Mutating a minibinder against hypoxanthine phosphoribosyltransferase

An aspartate, the second of two neighbouring acidic residues, meets the very end of the binder's chain at this site on hypoxanthine phosphoribosyltransferase from Cyclobacteriaceae. Every binding effect described here, like every structure, is predicted by computation rather than measured.

Target sequence: MSKKIHDKSFEIFLTKEEIESRVSSLGAQIKKDFERKDPVLLGVLKGCFVFMADLSRAIDLPVEVSFIRLQSYKGFLSTGKPQISLSIKEKLEGRDILIVEDIVDTGNSIYHLKKELEDLRPNSVSIVALLYKPDAFRFNYPIDYVGFEIPNKFVVGYGLDYDDLGRNLPDIYQVID

Starting design, a helical minibinder of 77 residues: HEELSEEEMEALKEEVKEQMKNLMMDMGMSEENAEEVAEDMVEFYAEQGFDLRRIARKLQGPGGREALKRLIYRYLR

Computed backbone of the complex, before any changes:
Amino acid sequence: MSKKIHDKSFEIFLTKEEIESRVSSLGAQIKKDFERKDPVLLGVLKGCFVFMADLSRAIDLPVEVSFIRLQSYKGFLSTGKPQISLSIKEKLEGRDILIVEDIVDTGNSIYHLKKELEDLRPNSVSIVALLYKPDAFRFNYPIDYVGFEIPNKFVVGYGLDYDDLGRNLPDIYQVID
Amino acid sequence: HEELSEEEMEALKEEVKEQMKNLMMDMGMSEENAEEVAEDMVEFYAEQGFDLRRIARKLQGPGGREALKRLIYRYLR
């Protein structure tokens, strides 16, 4: 059944049950890979908040959960590159950082976040993305854990919004018009 | 309604690109960066199925700066 958000119509694309199953699988894999490490989950607000809540509990390890917010437009207008302010640098130094994203489209923000993190000399930096659009991706860095590879189409739900609405939908919907 | 000829789509992309570029420059971006970024953003949104006519109208209307900020934010993800 379609839903209308603002000017666009959406149809269900990934059910909450499919998302839950995949997040559980990702959590188990990340648990195995990080069980002998010093993990900090670093979520990029706002859209990641639903995914982070579910993933962090699915990993079943003692993990720290931290968040950052990208001030992307201001720095972007000045330099042509997103600016990232890491107010939590002390928490990240020397750690095994897992960047948690709801979706990777072009990959610009993660690319620059990774560069900012290099100055902290982390033990490792990995990326988990619930959704990945390979046809939109502008870079060649690896995405270490991918929930779903999806078509280059607009989606909402499970934290993802269209002009501030749709984040609280339990399923992921894809645009149809 | 949604089917544009190749020529009409190209003209629309150019229109949106110029609107994005001008607004980016008004907000402080150099002309060289604004041109490059606006061109890539227009292609990005067209490929994702966004209605470029609606984008053009939002950029010209009240709140155009805020609309551009949202477009930049999404593009950078």

All mutations are in the binder. Each candidate is built on and compared with the reference, the best design so far.

Candidate 1 has threonine in place of Arg77, and computed binding goes down. The terminal arginine forms a salt bridge with target Asp102 and backbone hydrogen bonds with target Asp105 and Gly107. The mutant has no reliable modelled position, leaving the cause uncertain. Arginine stays.

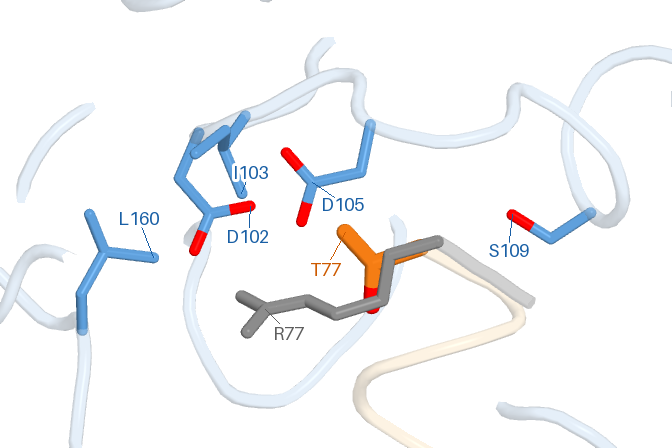
Threonine in place of Arg77 near target Asp102 and Asp105, with the old side chain gray, the new one orange and target residues blue. In every panel, a dashed line is a polar contact in that particular model; the discussion ignores those that don't recur across predictions.

Candidate 2, with isoleucine in place of Met27, leaves predicted affinity about the same. This first-helix position still rests on target Leu77 and adds target Tyr73, but binder Met24 loses target Leu77. The changes may cancel, and the mutation is not kept.

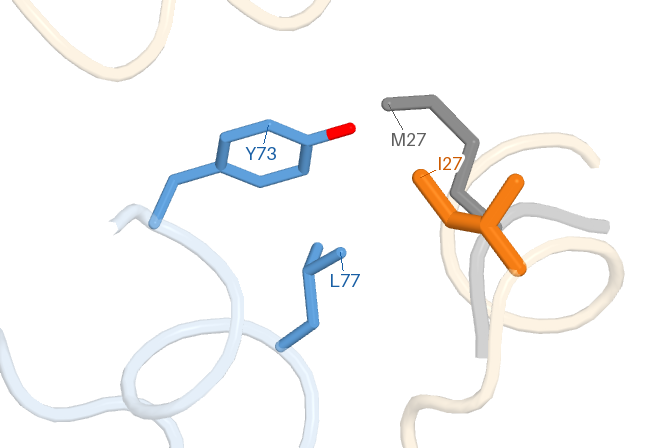
Isoleucine in place of Met27, with target Tyr73 and Leu77.

Candidate 3 puts isoleucine in place of Lys69 and comes out level in the prediction. Either side chain reaches target Tyr73 from the fourth helix, suggesting that this contact uses lysine's hydrocarbon stem more than its charge. The reference holds.

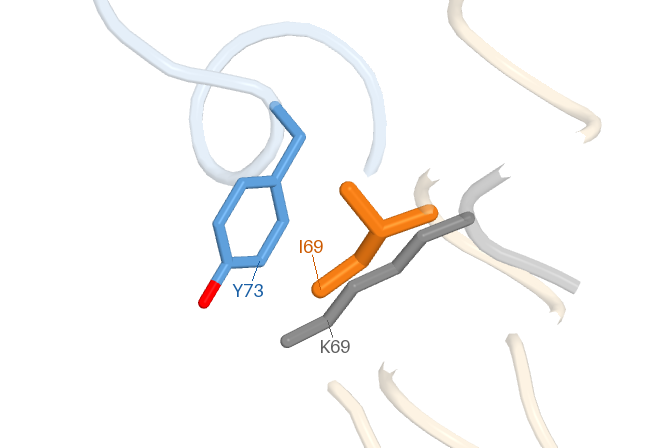
Isoleucine in place of Lys69, beside target Tyr73.

With leucine in place of Arg54, candidate 4 shows little change in computed binding. This third-helix position gives up its salt bridge to target Asp7, which leucine only grazes. That charge pair seems dispensable, but nothing is carried forward.

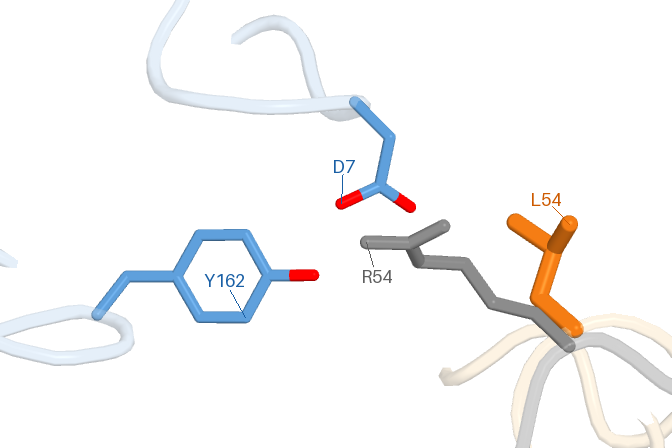
Leucine in place of Arg54, with target Asp7 and Tyr162.

Candidate 5 has serine in place of Arg77, and predicted affinity is roughly unchanged. Serine cannot form the salt bridge to target Asp102, so lost charge alone does not explain the threonine result. The binder's placement is again uncertain, and arginine remains.

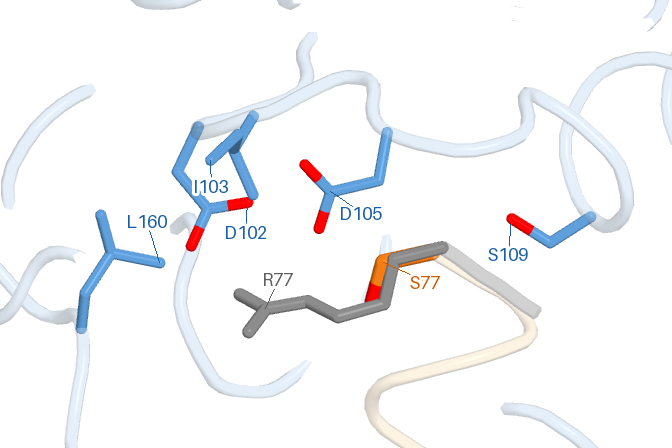
Serine in place of Arg77, near target Asp102, Asp105 and Ser109.

Candidate 6 combines serine in place of Met27, valine in place of Phe44 and histidine in place of Glu47, and is expected to hurt binding. In the reference, Met27 covers target Leu77, while on the second helix Phe44 lies against target Asp105 and Thr106 and Glu47 brushes target Asn152. Smaller side chains at 27 and 44 may sacrifice packing, but no dependable pose confirms this or singles out a mutation. All are dropped.

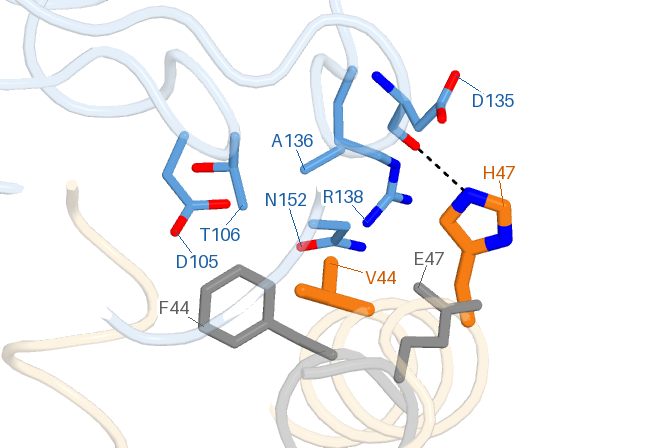
Valine in place of Phe44 and histidine in place of Glu47, with target Asp105, Thr106 and Asn152.

Candidate 7 carries tyrosine in place of Arg77, and predicted affinity is lower. A rigid ring may fit poorly where arginine reaches target Asp102, although the mutant cannot be placed with confidence. The reference is unchanged.

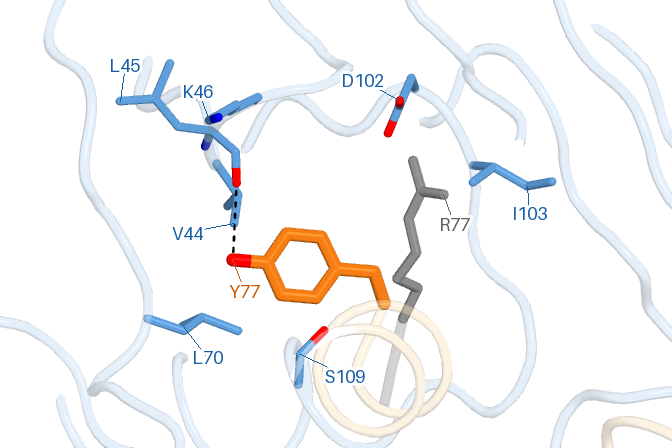
Tyrosine in place of Arg77, among target Leu45, Leu70 and Asp102.

Candidate 8, with arginine in place of Lys69 and glycine in place of both Arg70 and Arg74, comes out behind in the prediction. In the reference, Lys69 meets target Tyr73, Arg70 pairs with target Asp164, and Arg74 lies on target Phe154 while hydrogen bonding to the backbone of target Asp161. Glycines remove side chains and may loosen the fourth helix, but the new pose is unresolved and the effects cannot be separated. The set is discarded.

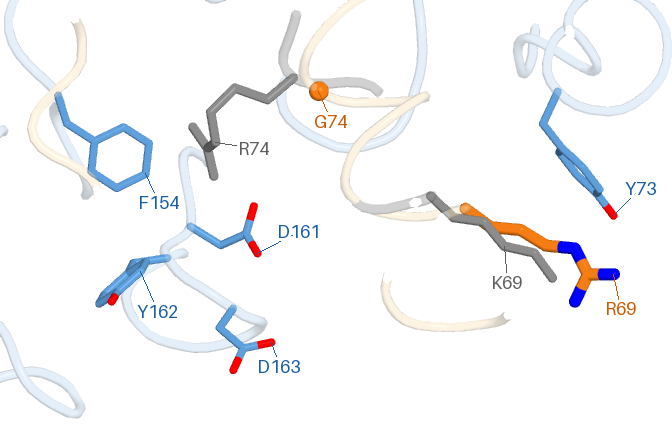
Glycine in place of Arg74 and arginine in place of Lys69, with target Tyr73, Phe154 and Asp161.

Candidate 9 puts arginine in place of Gln48, and computed binding goes up. From the second helix, glutamine hydrogen bonds to target Asp105, Lys133 and Asn152. Arginine keeps the Asn152 bond, forms a salt bridge with Asp105 and gains a backbone hydrogen bond to target Phe154. These gains plausibly outweigh having the positive Lys133 nearby. This becomes the reference.

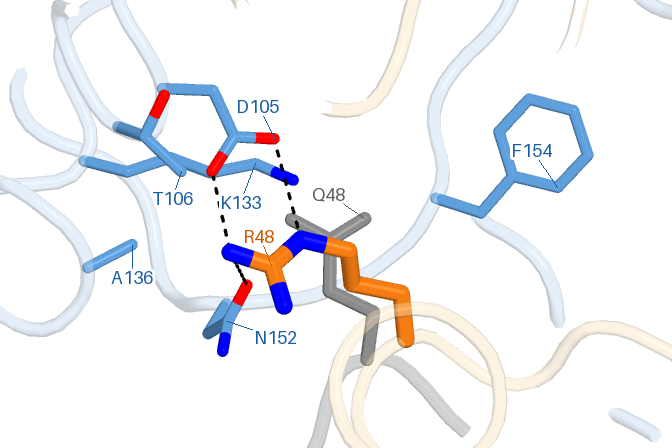
Arginine in place of Gln48, with target Asp105, Lys133, Asn152 and Phe154.

Candidate 10 has phenylalanine in place of Leu76, and predicted affinity falls. At the end of the fourth helix, both residues nestle against target Ser72, Phe76, Pro82 and Asn108. However, the backbone bond to Asn108 disappears, as does the one from binder Tyr75 to target Thr106. The larger ring may push the helix end off this loop, and leucine stays.

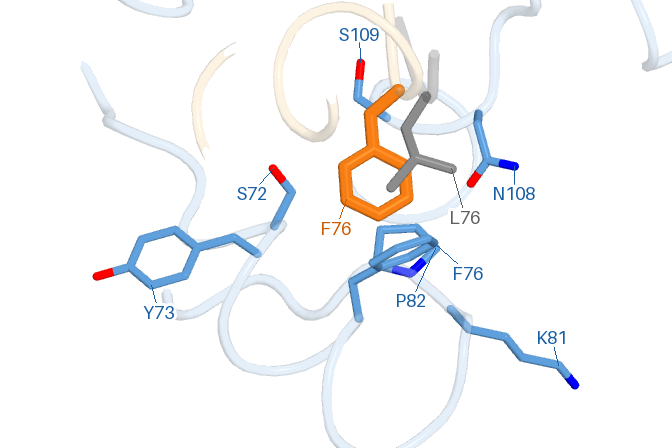
Phenylalanine in place of Leu76, with target Phe76, Pro82, Asn108 and Ser109.

With isoleucine in place of Phe50, candidate 11 comes out ahead in the prediction. This loop position retains its contacts with target Phe154 and Tyr162, and binder Tyr45 and Arg48 now also settle against Phe154. The smaller hydrophobic side chain may let its neighbours approach. Ile50 joins Arg48 in the reference.

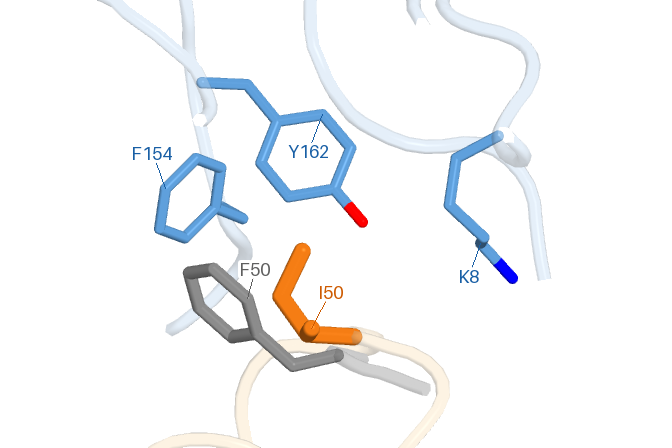
Isoleucine in place of Phe50, with target Lys8, Phe154 and Tyr162.

Candidate 12 brings tryptophan in place of Gly49, asparagine in place of Arg54 and tyrosine in place of Ile72, and computed binding drops sharply. Tryptophan reaches from its loop to target Lys153, Val175 and Asp177. Asparagine hydrogen bonds to target Asp7 but loses the salt bridges that Arg54 now makes with target Asp7 and Asp163. On the fourth helix, tyrosine leaves target Tyr73 for Leu77 and Gly80. Lost charge pairs or crowding could contribute, but no mutation is isolated, and none is kept.

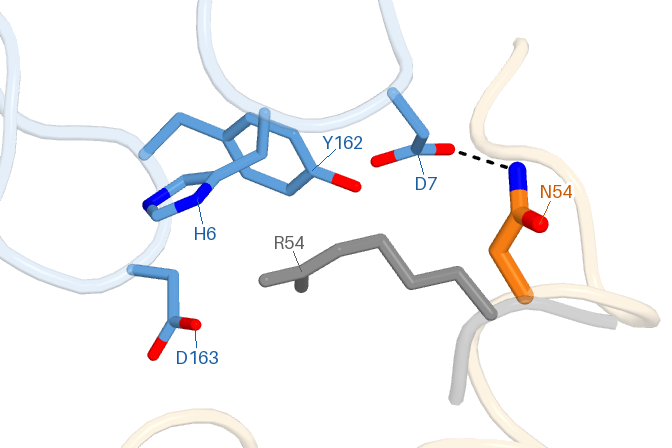
Asparagine in place of Arg54, with target His6, Asp7 and Asp163.

Candidate 13 has tryptophan in place of Arg48, valine in place of Ile50 and leucine in place of Arg77, and predicted affinity is far lower. The reference arginines pair with target Asp105, Glu101 and Asp102, and Ile50 contacts target Phe154 and Tyr162. Hydrophobic groups probably suit those acids poorly, but without a trustworthy pose the loss belongs to the whole set. The reference stands.

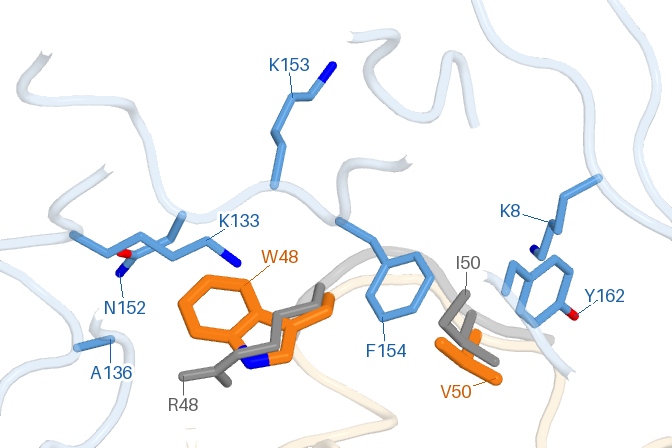
Tryptophan in place of Arg48 and valine in place of Ile50, with target Asn152, Phe154 and Tyr162.

Candidate 14 combines serine in place of His1, tyrosine in place of Arg54 and leucine in place of Ile72, and is expected to help binding. Tyrosine gives up arginine's salt bridges, but hydrogen bonds to target His6 and Asp163 and adds packing against target Tyr162. Leucine keeps target Tyr73 and loses target Phe76, while position 1 has no lasting contact either way. A ring with a hydroxyl plausibly suits the aromatic and polar patch around position 54, though the gain cannot be assigned to it alone. All three enter the reference.

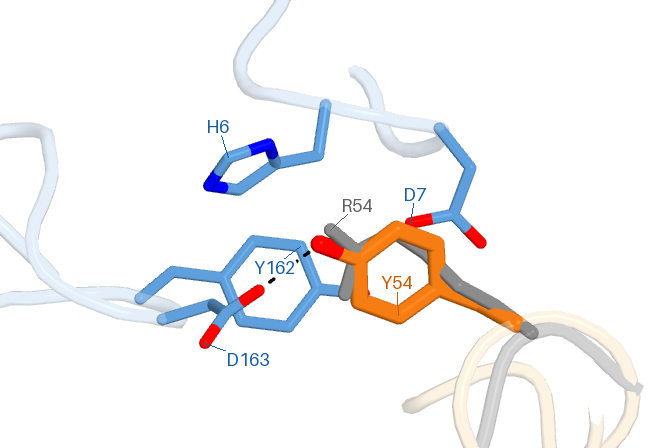
Tyrosine in place of Arg54, with target His6, Asp7, Tyr162 and Asp163.

Candidate 15 puts isoleucine in place of Lys69 on this newer reference, and computed binding hardly moves. Contact with target Tyr73 persists, as it does in candidate 3. Lysine is retained.

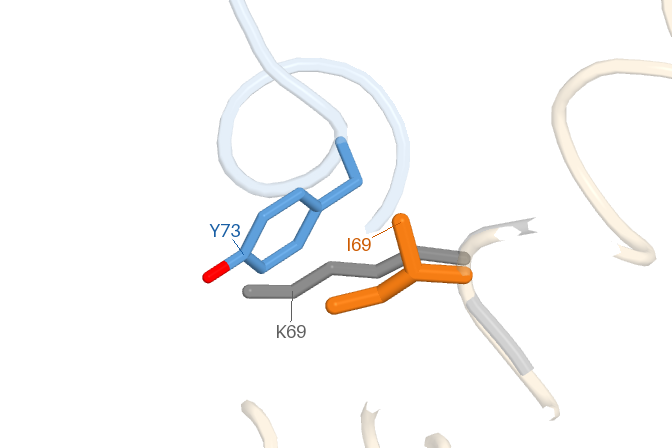
Isoleucine in place of Lys69, next to target Tyr73.

Candidate 16, with glutamate in place of Met27, isoleucine in place of Arg48 and lysine in place of Arg70, falls behind in the prediction. Glutamate scarcely reaches the hydrophobic target Leu77. Isoleucine preserves packing but loses the salt bridge to target Asp105 and the hydrogen bond to target Asn152, while lysine pairs with target Asp163 and Asp164. The losses at 27 and 48 are plausible causes, though neither is tested alone. The set is dropped.

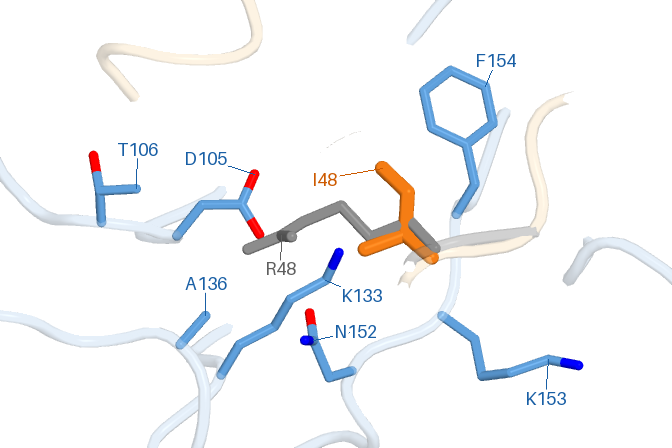
Isoleucine in place of Arg48, with target Asp105, Asn152 and Phe154.

The best design is candidate 14, with predicted affinity far higher than the start and a confidently modelled interface. It carries Ser1, Arg48, Ile50, Tyr54 and Leu72.

Final sequence: SEELSEEEMEALKEEVKEQMKNLMMDMGMSEENAEEVAEDMVEFYAERGIDLRYIARKLQGPGGREALKRLLYRYLR

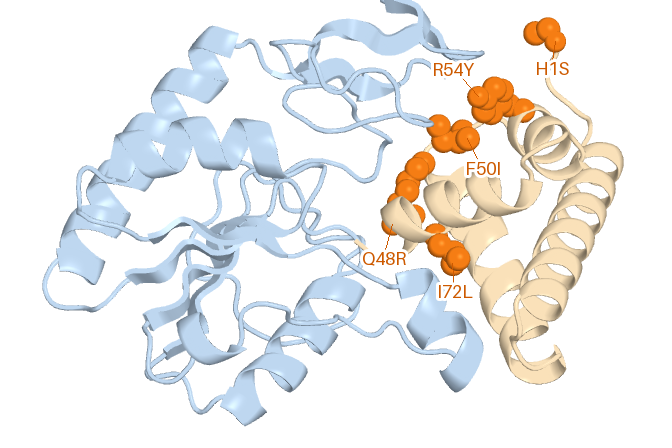
The final complex, with the target pale blue, the binder pale orange and side chains that differ from the start as orange spheres.

For this target, the predictions most directly favor arginine at binder position 48, facing target Asp105, and a compact hydrophobic residue such as isoleucine at 50, against target Phe154 and Tyr162. Tyrosine at 54 and leucine at 72 have support only within a combination. The modelled interface also draws on hydrophobic side chains at 27 and 44, arginines at 70 and 74, and leucine at 76, whose backbone bonds to the target's loop. Position 69 accepts lysine or isoleucine, and position 77 accepts arginine or, with an uncertain pose, serine. The predictions disfavor phenylalanine at 76 and threonine or tyrosine at 77. They also count against the combinations that put glycines in the fourth helix, a polar residue at 27, a hydrophobic residue at 48, or bulky rings at 49 and 72.